Researcher: The target is a bacterial transposase InsH N-terminal domain-containing protein: MRGSKNRQSAMFYAIRTEHFVPADHPLRPIKKMVDAELARLNDRFNAAYSNIGRPSVPPEHLIKATLLQALYSIRSERKLCEDIAADMRLRWFLDMKPDDPVFDHSTFTKNRDRFHEHGLM

The starting binder is a nanobody: QVQLQESGGGLVQAGSSLRLACAATGSFDSSNDLGWYRQAPGKQRGMVAIIASGGGTIYADSVKGRFTISRDNAKNTVYLQMNSLKPEDTATYYCHASTETKRHGVFELLHYWGQGTQVTVSS

Predicted complex (target, then binder):
């Protein structure tokens, strides 16, 4: 891994939660790949939301949380939000602070529907 | 299965100390991450302190320097030493354990919660 990091505060807190993720954990290469793809798609996200306003759940969180739901076979959006609230591995993957509030499941669903409506998959 | 039972809560005056304990039974071992969360009326349950299976700790900013989490693997017990208690520390405190298992190439997240113990700090 490169020694330098983004200066975003979310990356700083991701380093603190990284302690809970073993060095050989399969989420590590997945996170690297997903973060690279999200960086590449940033202009598309900005363009899609410029006409209708920023969503309450960032598109990066939507994509990563949906991926976590699939990878861990999480049955519902409610359970997904509950697991993110209490699991430092998931918070690390999402670049969330350990004490950040987690979006509720209904808000997550609304933002995912809006995301699909604008073709951001 | 892991079962968690909290103890040590109560009513105390501001500035006092309490020590919470959480005894784990069942399939508990040192591979679990352990933590304390709290919930005040009308609030979401929030992280207080977590201790990783490897020993690393994280604290909420509001309790850093006042609270100390520790684990005793021989007794399957996690502790929260709570010093310099303030009225805003009043909440139900929940013990939490988490781990993941791998079956047929698929990870499964396992989360366990205690029933909670009340801590009330009067001014």
């Amino acid at each position: 891994m490169r020694g330098s990091k983004n200066r975003q505060s979310a990356m700083f807190y991701a380093i603190r939660t990284e302690h809970f993720v073993p060095a050989d954990h399969p989420l590590r290469p997945i996170k690297k790949m997903v973060d690279a793809e999200l960086a590449r798609l940033n202009d598309r996200f900005n363009a899609a939301y410029s006409n209708i306003g920023r969503p309450s759940v960032p598109p990066e969180h939507l994509i990563k949380a949906t991926l976590l739901q699939a990878l861990y076979s999480i049955r519902s959006e409610r359970k997904l939000c509950e697991d993110i609230a209490a699991d430092m591995r998931l918070r690390w993957f999402l670049d969330m602070k350990p004490d950040d509030p987690v979006f509720d499941h209904s808000t997550f669903t609304k933002n995912r529907d809006r995301f699909h409506e604008h073709g951001l998959m | 299965q892991v079962q968690l039972q909290e103890s040590g809560g109560g009513l105390v005056q501001a500035g006092s100390s309490l020590r919470l304990a959480c005894a784990a039974t069942g399939s508990f071992d040192s591979s679990n991450d352990l933590g304390w969360y709290r919930q005040a009326p009308g609030k979401q349950r929030g992280m207080v302190a977590i201790i990783a299976s490897g020993g690393g700790t994280i604290y909420a900013d509001s309790v850093k320097g006042r609270f100390t989490i520790s684990r005793d693997n021989a007794k399957n017990t996690v502790y929260l030493q709570m010093n310099s208690l303030k009225p805003e520390d009043t909440a139900t405190y929940y013990c939490h354990a988490s781990t993941e298992t791998k079956r047929h190439g698929v990870f499964e997240l396992l989360h366990y919660w205690g029933q909670g113990t009340q801590v009330t700090v009067s001014s």

Modeller: Every structure and effect on binding here comes from computation, not experiment.

Researcher: Numbering sequentially along each chain, which direction does binding move with the binder edits Ile58 to Trp, Thr99 to Ser and Phe107 to Tyr?

Modeller: Sharply downward, in the prediction. Originally, Ile58 in CDR2 rests against the target's Arg16, Thr17, Phe20 and Pro98, and Phe107 in CDR3 meets its Pro26 and Tyr72. The mutant has no reliable pose, so contacts cannot assign blame.

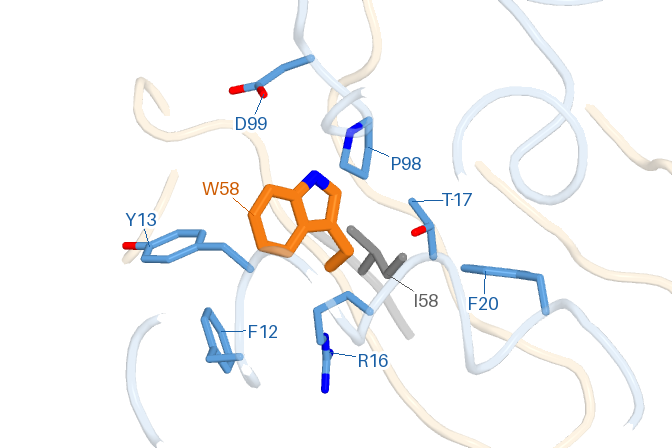
Ile58 to Trp near target Arg16, Phe20 and Pro98, with the old side chain gray, the new orange and the target's residues blue. Here and below, any dashes link polar atoms that lie close in one sampled model; only those that persist from model to model count as bonds in the text.

Researcher: Would you expect Ile58 to Leu with Thr99 to Val to loosen the starting binder's hold?

Modeller: Yes, the predicted hold loosens. Leu58 loses target Thr17, while position 99 still only grazes target Arg89. Binder His111 loses its hydrogen bond to target Asp87, but binder Ser98 gains one, leaving the cause unclear.

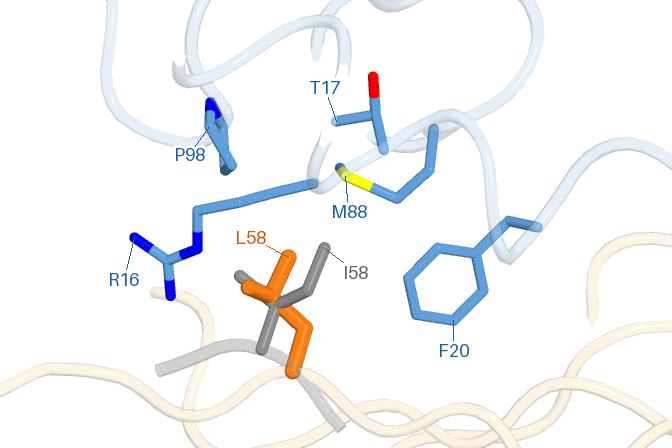
Ile58 to Leu beside target Arg16, Thr17, Phe20 and Pro98.

Researcher: Explain what Ala52 to Tyr, Gly55 to Asp and Leu109 to Gln do to binding.

Modeller: They severely impair modelled binding, and no trustworthy pose emerges. In the starting design, which remains the running best, Ala52 touches target Phe20, and Leu109 lies against target Tyr72, Asp83 and Leu90. Crowding the first site or making the second polar could be costly.

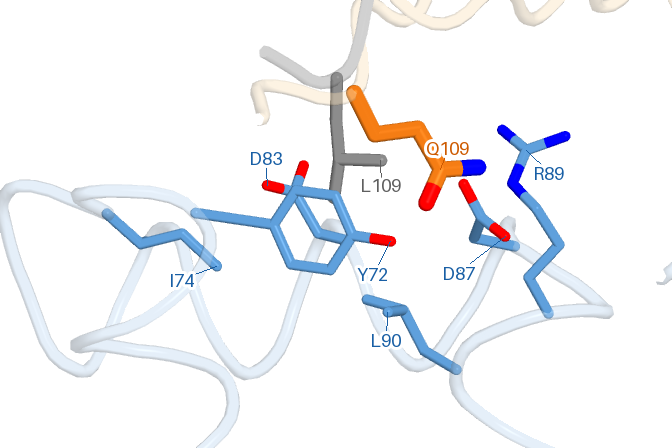
Leu109 to Gln, laid onto the earlier pose, near target Tyr72, Asp83 and Leu90.

Researcher: Does Ala52 to Asn with Gly56 to Ala help or hurt?

Modeller: It helps predicted binding, and this mutant becomes the running best. In CDR2, Asn52 keeps the contact with target Phe20 and adds a hydrogen bond to the backbone of target His19. Ala56, like the glycine, hardly reaches either, so the new amide is the likelier contributor, though neither edit appears alone.

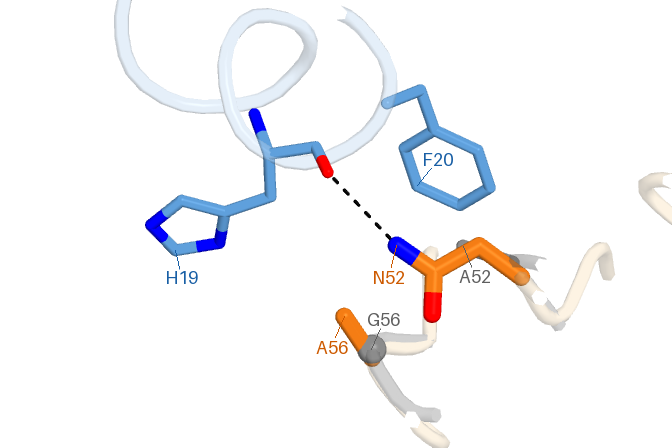
Ala52 to Asn and Gly56 to Ala beside target His19 and Phe20.

Researcher: Which way does binding go with Asp33 to Tyr, Ile51 to Leu and His111 to Gly?

Modeller: Far downward, by prediction, with no dependable pose. In the running best, Asp33 in CDR1 meets target Phe20, which Ile51 only brushes. His111 contacts target Asp83 and Ala86 and hydrogen-bonds to Asp87, side-chain interactions that glycine cannot supply.

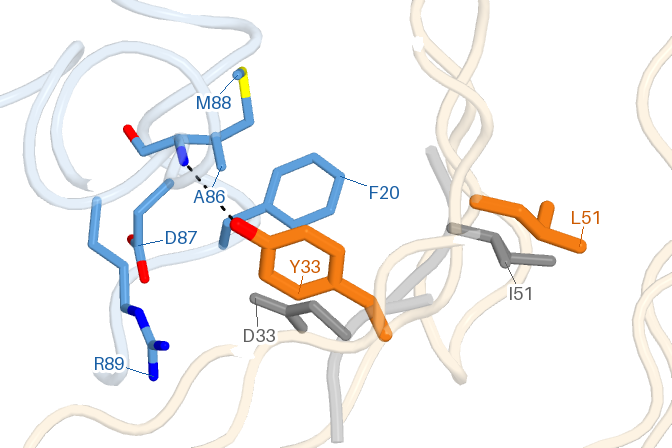
Asp33 to Tyr and Ile51 to Leu near target Phe20, Met88 and Arg89.

Researcher: Would Asn52 to Gly, Ala56 to Arg and Leu109 to Gln loosen the hold?

Modeller: Yes, the computed hold loosens greatly, and the binder cannot be placed with confidence. The edits remove the amide bonded to target His19, put a positive charge near it, and replace the leucine against target Tyr72 and Leu90. Any of these might matter.

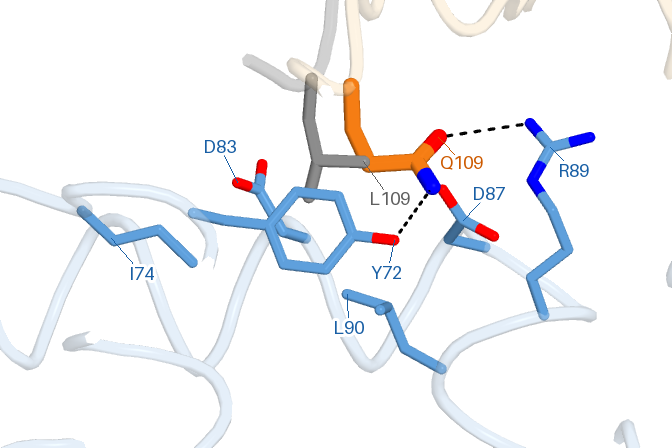
Leu109 to Gln among target Tyr72, Asp83, Asp87 and Leu90.

Researcher: What do Ala56 to Tyr, Phe107 to Leu and Glu108 to Arg do to binding?

Modeller: They enhance predicted binding, and all carry forward. Tyr56 lies against the target's Arg16, His19 and Phe20, a helical surface that alanine scarcely reaches, and binder Ile58 picks up Arg16 too. Leu107 retains target Pro26 and Tyr72, while position 108 stays peripheral. The tyrosine's broad ring plausibly explains the gain, but its effect is not isolated.

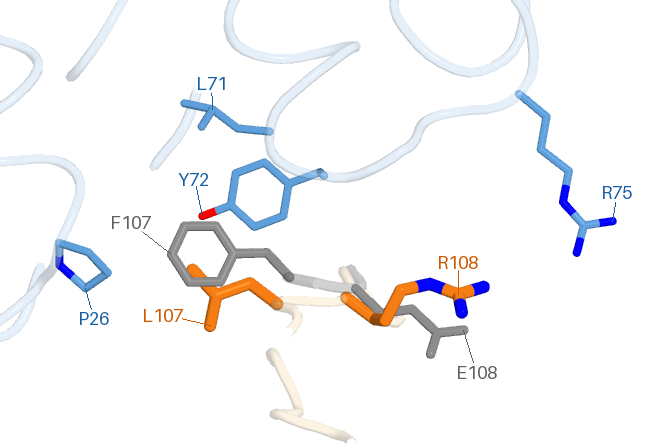
Phe107 to Leu and Glu108 to Arg near target Pro26 and Tyr72.

Researcher: Do Tyr56 to Gly, Ser98 to Gly and Leu107 to Phe help or hurt?

Modeller: They hurt in the prediction. Gly56 gives up the packing against target Arg16, His19 and Phe20. Gly98 loses only glancing contacts, and Phe107 meets the same partners as leucine, which again suggests that the ring at 56 is useful.

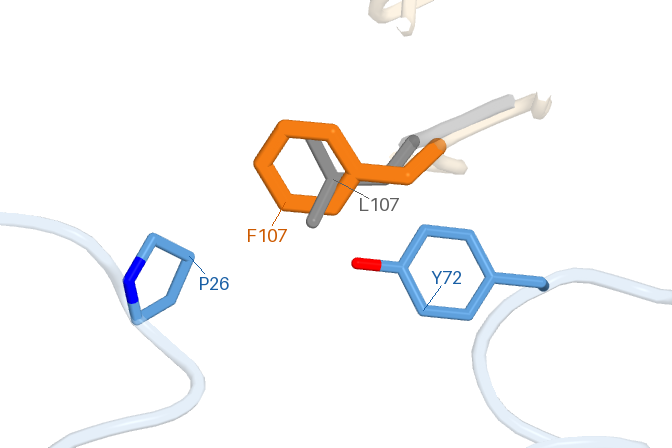
Leu107 to Phe beside target Pro26 and Tyr72.

Researcher: Where does binding move with Asp33 to Ile, Leu107 to Met and Leu109 to Phe?

Modeller: Downward, as modelled, and the binder sits differently. Asp33's salt bridge to target Arg89 disappears, and Ile33 meets target Leu71 and Tyr72 instead. Met107 and Phe109 keep only Tyr72. Losing the charge pair may help displace the binder.

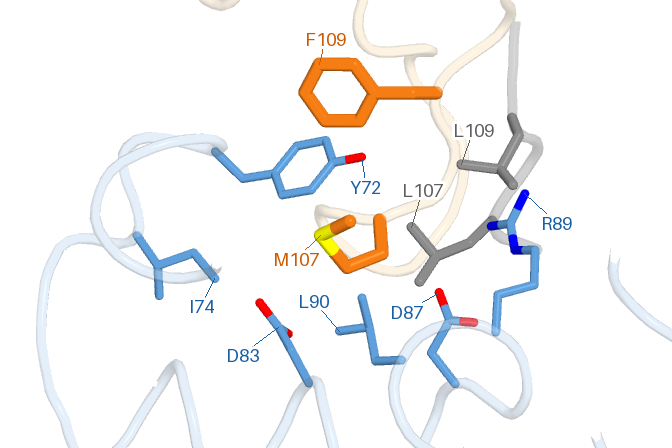
Leu107 to Met and Leu109 to Phe near target Tyr72, with the old binder laid onto the new pose.

Researcher: Would you expect Ile51 to Val, Asn52 to Gln and Ser98 to Arg to loosen the hold?

Modeller: Yes, the predicted hold is much weaker. Gln52 bonds to the backbone of target Ala86 and Met88 instead of His19, and binder Tyr56 and Ile58 lose target Arg16. Arg98 gains a salt bridge to target Asp87 but approaches the positive Arg89, so repulsion may offset that attraction.

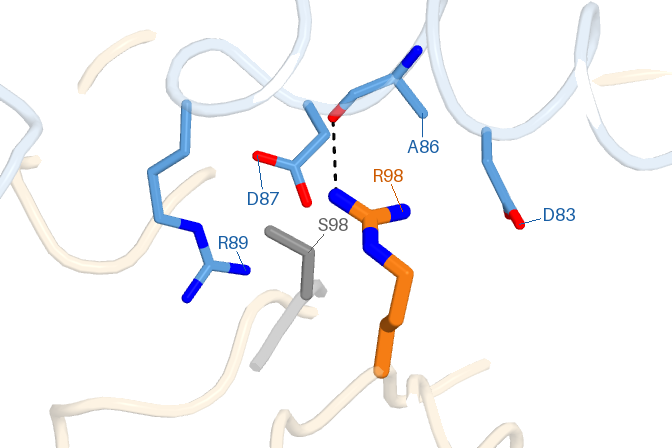
Ser98 to Arg beside target Ala86, Asp87 and Arg89.

Researcher: Explain how Ile51 to Phe, His96 to Phe and Glu100 to Lys affect binding.

Modeller: They badly impair computed binding, and the pose changes. Glu100 hydrogen-bonds to target His25 and pairs with Arg89, whereas Lys100 lands on target Ala85 and Ala86. Position 96 moves from target Ala86 to Ile15 and Phe20. Reversing the charge beside an arginine is one likely cause.

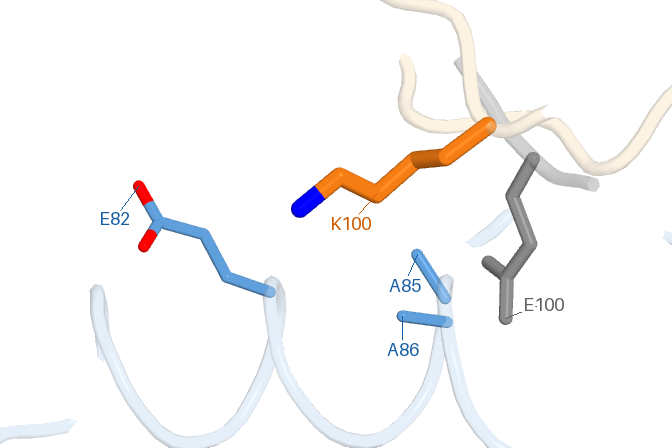
Glu100 to Lys near target Glu82, Ala85 and Ala86, with the old binder laid onto the new pose.

Researcher: Does Leu109 to Ala with His111 to Ile help or hurt?

Modeller: It hurts predicted binding greatly, leaving no convincing pose. Alanine probably cannot span target Tyr72, Asp83 and Leu90 as leucine does, and isoleucine's side chain cannot replace histidine's hydrogen bond to target Asp87.

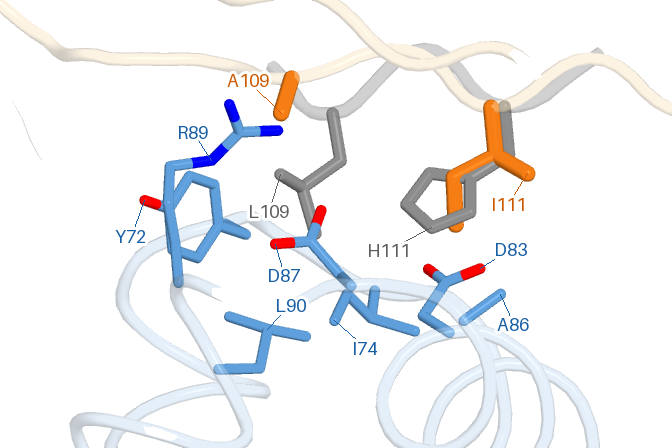
Leu109 to Ala and His111 to Ile, laid onto the earlier pose, near target Tyr72, Asp83 and Asp87.

Researcher: Which direction does binding take with Arg108 to Lys and Leu109 to Phe?

Modeller: Downward, the prediction says. Position 108 still just skims target Tyr72. Phe109 keeps target Tyr72 and Leu90 and adds Asp87 and Arg89, but both it and binder His111 lose their packing against Asp83. The ring may fit less well despite touching more.

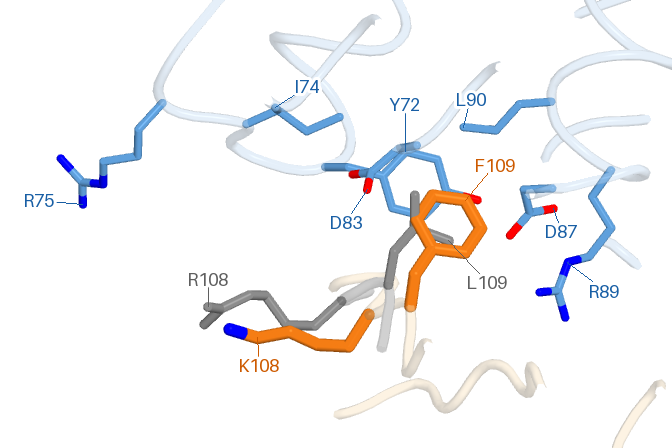
Leu109 to Phe and Arg108 to Lys near target Tyr72, Asp87, Arg89 and Leu90.

Researcher: Would Asn32 to Ser, Tyr59 to Leu and Glu100 to Asp loosen the hold?

Modeller: No, the modelled hold tightens, making this the running best. Asp100 preserves the hydrogen bond to target His25 and the salt bridge to Arg89, and also touches and hydrogen-bonds to Tyr72, although binder Leu109 loses target Leu90. Position 32 still lacks a steady contact and 59 only brushes target Arg16, so the shorter acid is the most plausible contributor.

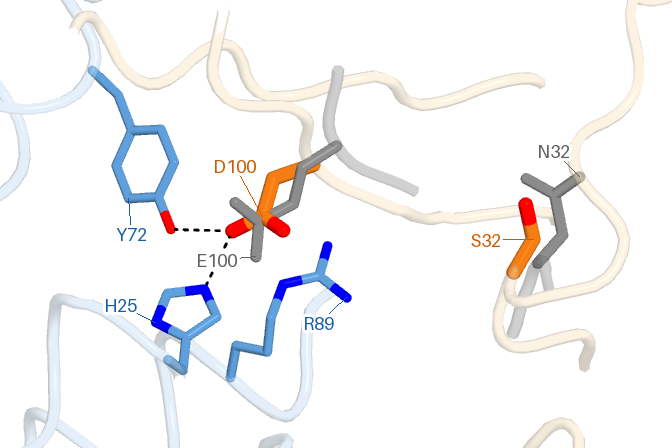
Glu100 to Asp and Asn32 to Ser, with target His25, Tyr72 and Arg89.

Researcher: Explain what Ile58 to Trp, Leu109 to Arg and His111 to Ile do to binding.

Modeller: They strongly impair predicted binding. Trp58 adds target Met88 and Asp99, and Arg109 forms salt bridges with target Asp83 and Asp87, though close to the positive Lys79. However, His111's hydrogen bonds to those aspartates vanish, as do binder Thr99's backbone bond to target Arg89 and binder Asp100's packing against target Tyr72. The new contacts apparently do not compensate.

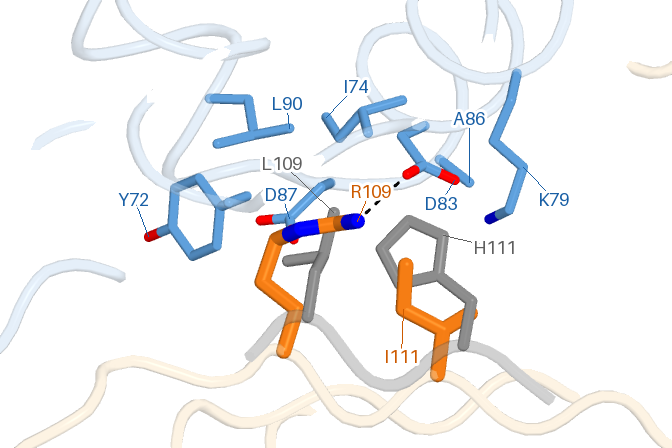
Leu109 to Arg and His111 to Ile near target Lys79, Asp83 and Asp87.

Researcher: Which design is best overall?

Modeller: The one carrying Ser32, Asn52, Tyr56, Leu59, Asp100, Leu107 and Arg108. It has a confidently modelled interface and is predicted to bind far better than the start: QVQLQESGGGLVQAGSSLRLACAATGSFDSSSDLGWYRQAPGKQRGMVAIINSGGYTILADSVKGRFTISRDNAKNTVYLQMNSLKPEDTATYYCHASTDTKRHGVLRLLHYWGQGTQVTVSS

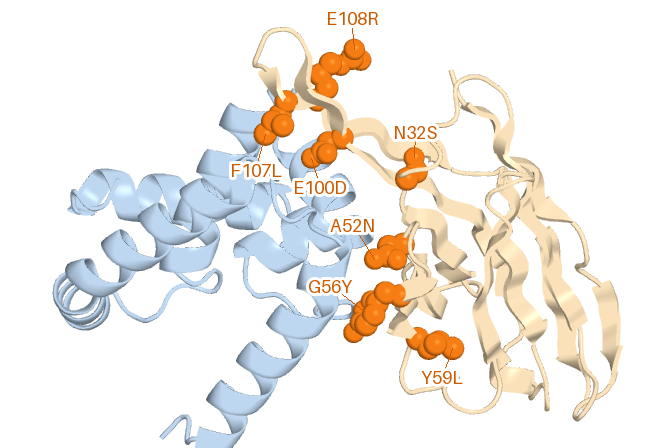
The final complex, with the target pale blue, the binder pale orange and side chains that differ from the start as orange spheres.

Researcher: What does this target want from a binder?

Modeller: The predictions favor covering the target's Arg16, His19 and Phe20 with CDR2: hydrophobic Ile50 and Ile58, an aromatic ring at 56, and a short amide at 52 that reaches the target backbone. They favor acids at binder positions 33 and 100 to pair with target Arg89, with Asp100 also bonding to target His25 and Tyr72.

In CDR3, they favor leucines at 107 and 109 against target Tyr72, and His111 bonding to target Asp83 and Asp87. The binder's Tyr37, His96 and Trp113 surround target Ala86.

Mutants that replace Ile58, Leu109 or His111, or remove the negative charge at 33 or 100, all fare worse, though always alongside other edits. The predictions argue against adding bulk or salt bridges at the expense of existing hydrogen bonds and close packing.